How does a small protein grip a surface made largely of β-strands, where greasy side chains lie beside charged ones? It has to cover the nonpolar patches while finding partners for the charges and backbone groups it takes away from water. Our target is the lipoprotein LpqN from a Polyangiaceae bacterium, possibly just one domain of it, and our binder is a 66-residue miniprotein.

Target sequence: MQTTKLLFAAFALAAAACEPGPTSDVDQRSPDGELPTRTRDVPVSKAIDVTRVVWPERSSIDATTLGRMPEQARTKVGESLVPVMLPRGAGLVEKAVLVVKPAFTAISMTGEAEHAGLTVSVSATRVSHRYADIPKVEGPSRVRGGKPAFVTQNEAIWSVTWFEHGISYVVEVECARPGEDARCADDKFVMSLVEDLTFVGGAFEGGAK

Starting binder: MIEILRMGRRYMAFVQISKGEYLAIKLRIHKNGKVSYEVHKASEKDIEITTKELEKILEEVLKKIQ

Every structure and outcome here is a computed prediction, untested in the laboratory. All mutations are in the binder, and each variant is built on and compared with the current lead, initially the starting design.

## Variant 1: positions 3 and 37

We change E to R at position 3 and Y to F at position 37. Binder E3, on the first strand, lies against target V99 and forms a salt bridge with target K101. Binder Y37 has no consistent partner. What follows from reversing a charge and removing a hydroxyl?

Prediction: A large loss, with no reliable placement of the binder. Arginine facing the target's lysine would turn attraction into repulsion, a plausible cause, though this pair cannot separate the mutations.

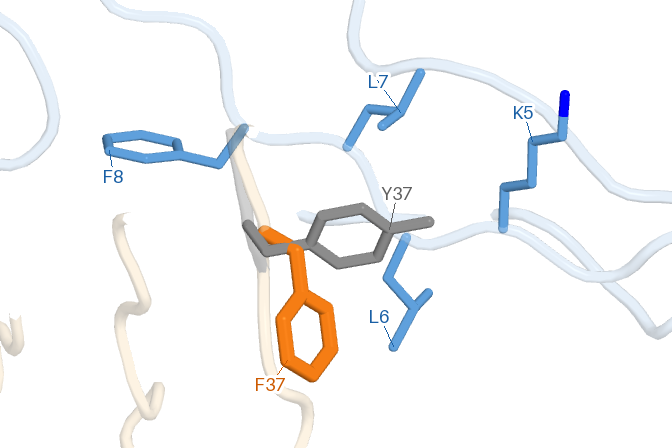
Y to F at position 37, overlaid on the earlier pose near target K5, L6, L7 and F8, with the old side chain gray, the new one orange and the target blue. The close-ups each come from a single predicted structure, whose polar contacts are dashed; the text counts only contacts that most of the models share.

## Variant 2: position 5

Binder L5, also on the first strand, nestles against target V97, V99, A106, I107 and S108. Can we change L to T at position 5, given that threonine favors strands?

Prediction: The modelled interaction gets much weaker, and no dependable pose emerges. Threonine is shorter and partly polar, so it probably leaves this mostly hydrophobic patch poorly covered.

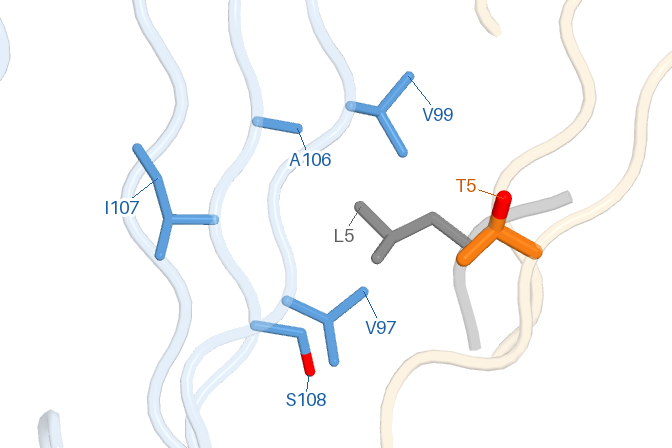
L to T at position 5, with target V97, V99, A106, I107 and S108.

## Variant 3: positions 8 and 20

Binder G8 grazes target T119 and E174, while binder G20 grazes target P102. Both sit in loops. What happens with G to M at position 8 and G to F at position 20?

Prediction: Predicted affinity falls sharply, and the binder's position becomes uncertain. Glycine permits backbone angles that other residues resist, so either mutation might strain a turn or crowd the target.

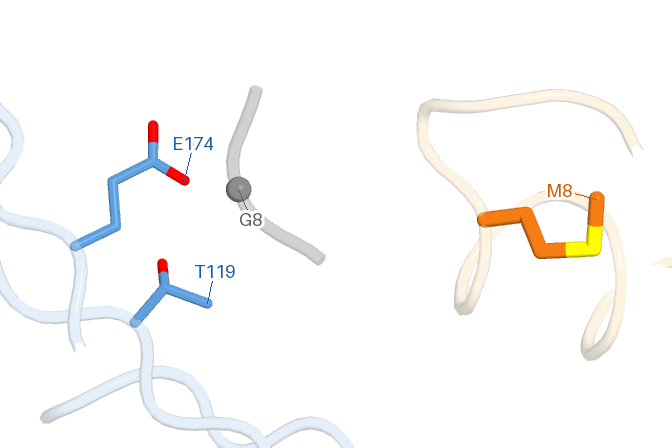
G to M at position 8, overlaid on the earlier pose beside target T119 and E174.

## Variant 4: positions 7 and 38

Next come M to L at position 7 and E to Q at position 38. Binder M7, on the first strand, lightly touches target S108, T119, S121, E172 and E174. Binder E38, on the fourth, brushes target F8. Do these conservative substitutions matter?

Prediction: The modelled interaction is essentially unchanged. The pose shifts, L7 keeps the same light contacts except with target E172, and Q38 brushes target R29. Neither appears to gain or lose much grip, and the current lead stays.

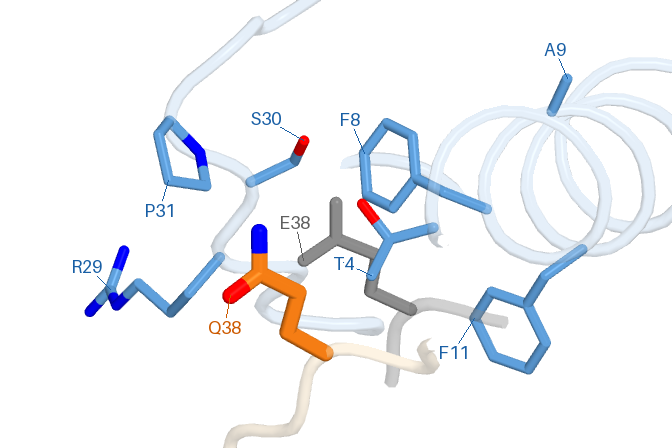
E to Q at position 38, with target residues including F8, R29, S30 and P31.

## Variant 5: positions 37 and 48

We pair Y to F at position 37 with E to L at position 48. Neither binder Y37, on the fourth strand, nor binder E48, in a loop, touches the target consistently. What does making them greasier do?

Prediction: Neither a predicted gain nor a loss, so the current lead stands. Both new residues remain unengaged. In a shifted pose, binder R9 hydrogen-bonds to the backbone of target C175 and A176, and binder K41 meets target V127, without net benefit. Since F37 is tolerated here, suspicion for variant 1 falls on the charge reversal.

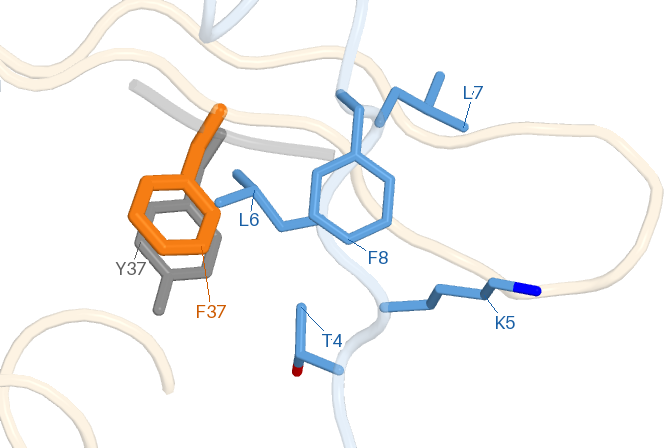
Y to F at position 37, with target T4, K5, L6, L7 and F8.

## Variant 6: positions 22 and 38

Binder Y22, on the third strand, rests on target K101 and P102, and binder E38 only skims target F8. How does the complex respond to Y to W at position 22 and E to I at position 38?

Prediction: The modelled interaction gets stronger, and this becomes the current lead. W22 keeps the same partners, while I38 skims target S24 and D25. As the pose adjusts, binder H40 reaches target F104, and binder A42 meets target K101 and makes a backbone hydrogen bond with target A103. Tryptophan's broader ring may cover the lysine and proline better, and isoleucine may steady its strand, but neither earns the credit alone.

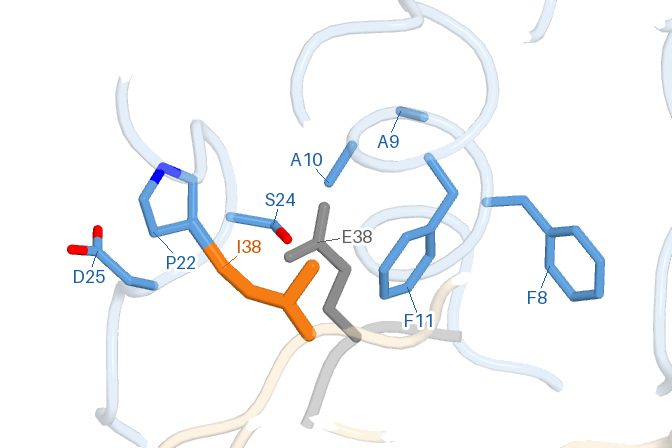
E to I at position 38, with target residues including F8, S24 and D25.

## Variant 7: positions 35 and 55

Now take V to Y at position 35 and E to A at position 55. Binder V35, on the fourth strand, lightly touches target S30, G33 and E34. Binder E55, in the helix, grazes target L35 and P36. How much do such marginal positions count?

Prediction: Predicted affinity falls, and we keep the current lead. Neither new residue holds a contact, although the shifted binder gains a hydrogen bond from its H30 to target E155. Those light contacts may have helped seat it, but they explain the loss only weakly.

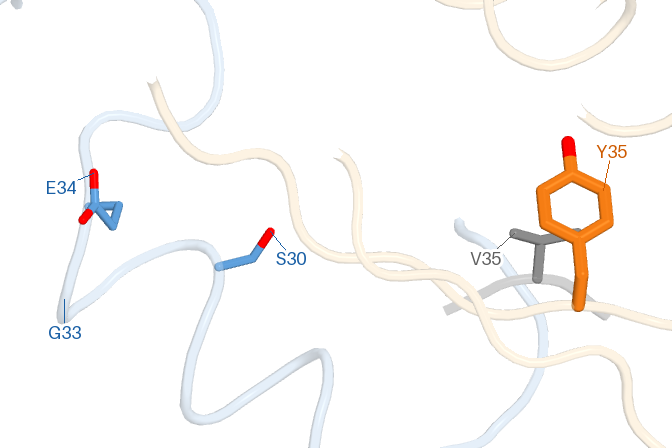
V to Y at position 35, with target S30, G33 and E34.

## Variant 8: positions 44 and 52

Binder E44, in a loop, lies against target V50 and forms a salt bridge with target R126. Binder K52, in the helix, has no regular partner. What about E to D at position 44 with K to E at position 52?

Prediction: Predicted affinity holds level, and the current lead remains. Despite a shift in pose, D44 keeps both interactions and E52 stays unengaged. The shorter acid apparently still reaches the arginine.

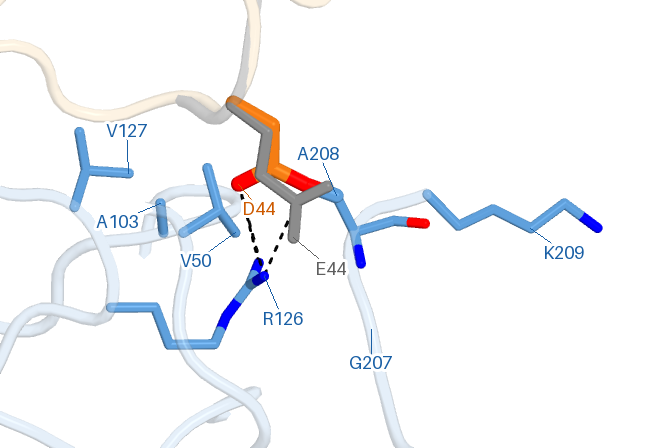
E to D at position 44, with the old binder overlaid on the new pose and target residues including V50 and R126.

## Variant 9: position 46

Binder D46, in the same loop, just brushes target K46 and I48. What does an extra methylene do when we change D to E at position 46?

Prediction: The modelled interaction stays about the same, so the mutation is not kept. The pose shifts and E46 settles against target I48, presumably through its longer reach, but this brings no clear advantage here.

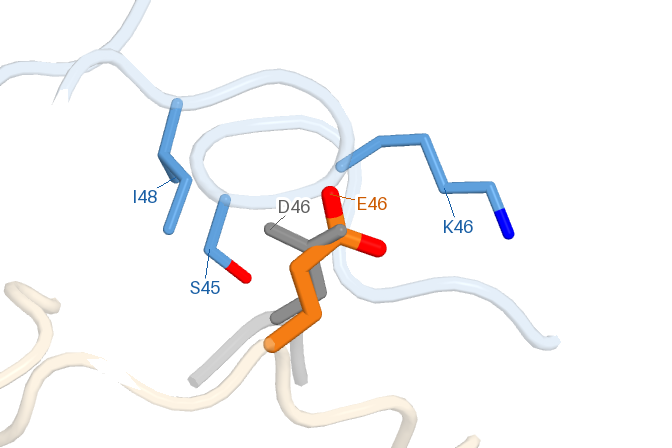
D to E at position 46, with target S45, K46 and I48.

## Variant 10: positions 39 and 41

On the binder's fourth strand, we change V to T at position 39 and K to N at position 41. V39 has no lasting contact, while K41 leans on target I48 and H129. Do neutral, polar side chains suit this stretch?

Prediction: A predicted gain, and both mutations enter the current lead. T39 grazes target H129, while N41 rests on target I48 and V127 and makes a backbone hydrogen bond to H129. With the pose shifted, binder H40 meets target T125, and binder R9 trades a hydrogen bond to the backbone of target E155 for bonds to that of C175 and A176. The compact asparagine may let the strand approach more closely, though threonine could contribute too.

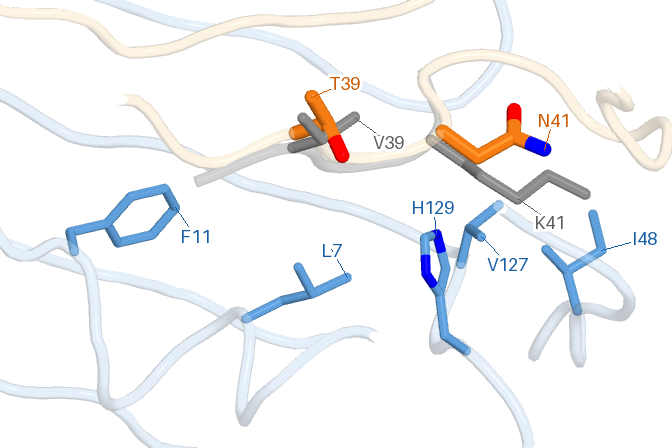
K to N at position 41 and V to T at position 39, with target residues including I48, V127 and H129.

## Variant 11: position 7

Binder M7 now rests on target S121, with acidic residues nearby. What should we expect from M to R at position 7?

Prediction: The modelled interaction gets weaker, and methionine stays. R7 still meets target S121 and hydrogen-bonds to target S123 and the backbone of I107 and V122, but forms no salt bridge. In the shifted pose, binder T51 gains a bond to the backbone of target R40, while binder R9 loses its bond to target C175. The new hydrogen bonds may not repay the cost of taking a charge out of water.

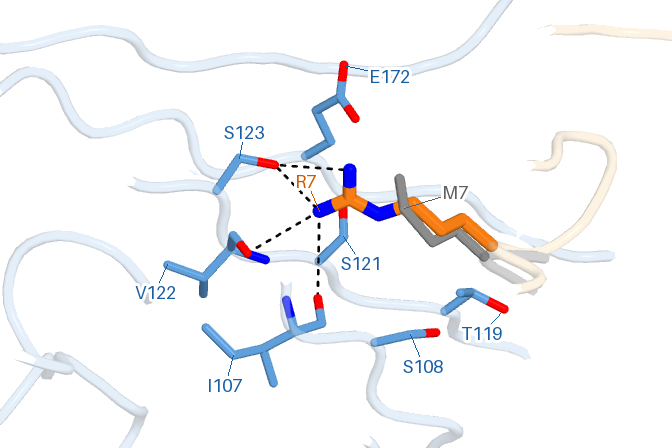
M to R at position 7, with target residues including I107, S121, V122 and S123.

## Variant 12: positions 7 and 53

Consider M to T at position 7 with E to N at position 53. Binder M7 lies on target S121, and binder E53, in the helix, grazes target D41. How do smaller, uncharged polar residues fare?

Prediction: A large predicted loss, with the binder in a different pose. T7 hydrogen-bonds to target S108, and N53 has no stable contact. Since leucine was tolerated and arginine was not, position 7 may prefer a nonpolar chain, but position 53 could share the blame.

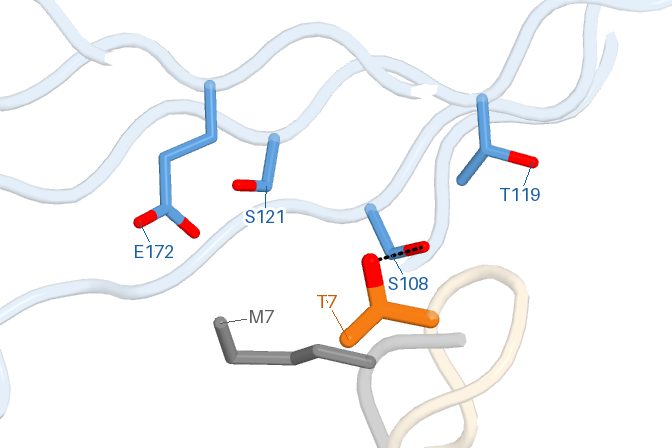
M to T at position 7, with target S108, T119, S121 and E172.

## Variant 13: position 40

Binder H40, on the fourth strand, lies against target F104 and T125, and hydrogen-bonds to T125 and the backbone of target V127. What happens with H to Q at position 40?

Prediction: Predicted affinity hardly moves, and the current lead is retained. The pose shifts, and Q40 keeps only the contact with target F104. The lost hydrogen bonds seem to add little, perhaps because water can replace them.

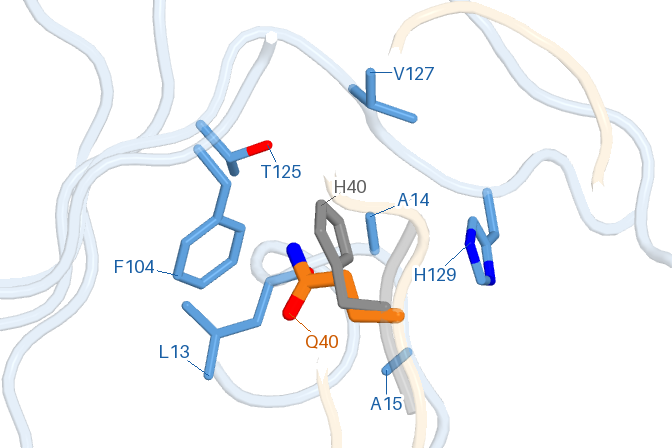
H to Q at position 40, with target residues including F104, T125 and V127.

## Variant 14: positions 34 and 49

Here we make K to S at position 34 and I to E at position 49. Binder K34, on the fourth strand, skims target R29. Binder I49, in a loop, shares a backbone hydrogen bond with target V44. Does the side chain matter when the backbone makes the bond?

Prediction: Predicted affinity falls steeply, leaving the current lead in place. Neither new residue holds a contact. In the shifted pose, binder D46 meets target I48, but binder R9 loses its bonds to target C175 and A176, and binder N41 its bond to target H129. A charge beside the target's valine may disrupt backbone pairing, although position 34 cannot be ruled out.

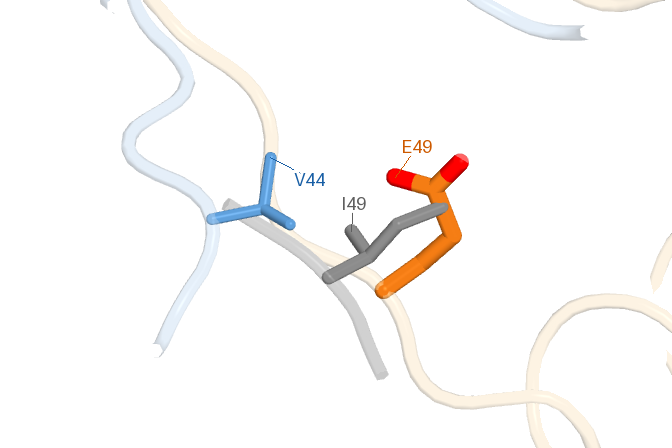
I to E at position 49, with target V44.

## Variant 15: position 46

In the current lead, binder D46 lightly touches target K46, A47 and I48. What does D to E at position 46 do now that T39 and N41 are present?

Prediction: The modelled interaction gets stronger, and the mutation is kept. E46 again rests on target I48. This time the shift also pairs the backbones of binder V35 and target L35, and of binder Y37 and target D32, while binder E44 loses some packing against target R126. Because the same mutation was neutral earlier, its benefit probably depends on the remodelled fourth strand.

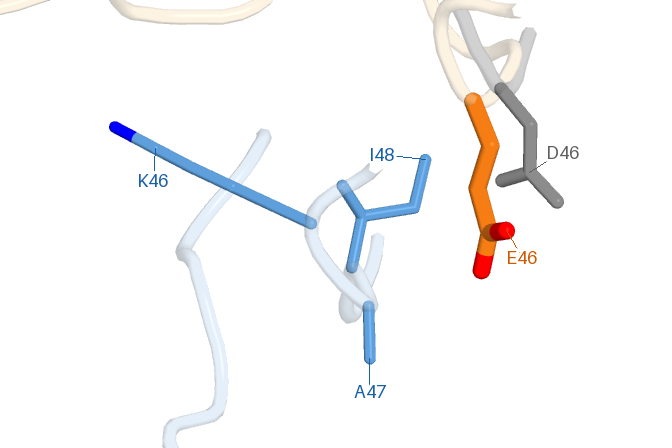
D to E at position 46, with target K46, A47 and I48.

## What this target wants

The best design is variant 15, which carries W22, I38, T39, N41 and E46. Its modelled interface is confident, and its predicted affinity is far above that of the start.

Final binder: MIEILRMGRRYMAFVQISKGEWLAIKLRIHKNGKVSYITHNASEKEIEITTKELEKILEEVLKKIQ

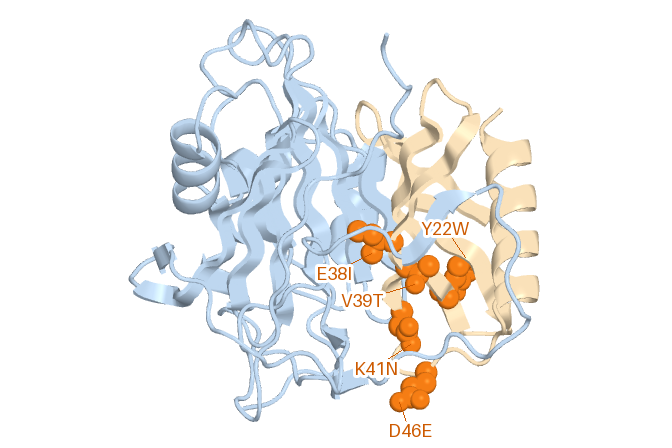
The final complex, with the target pale blue, the binder pale orange and the side chains that differ from the start as orange spheres.

The predictions favor a hydrophobic center, with binder L5 on target V97, V99 and A106. Binder M12 and F14, never mutated, cover target F104, and an aromatic residue at binder position 22 lies on target K101 and P102. Around these sit complementary charges: binder acids at positions 3 and 44 face target K101 and R126, while binder R9, R10, K26 and R28 meet target E174, E172 and E155.

They also favor a fourth strand and following loop that make backbone hydrogen bonds to the target, at binder positions 35, 37, 39, 41, 42 and 49. Compact polar residues at binder positions 39 and 41, with glutamate at 46 reaching target I48, suit this arrangement in combination.

The clearest things to avoid in the binder are threonine at position 5 and arginine at position 7. Paired mutations also warn, less certainly, against a positive charge at 3, bulk at glycines 8 and 20, tyrosine at 35, threonine at 7 and an acid at 49. Extra hydrogen bonds alone do not ensure a predicted gain, and a mutation that is neutral in one design may help in another.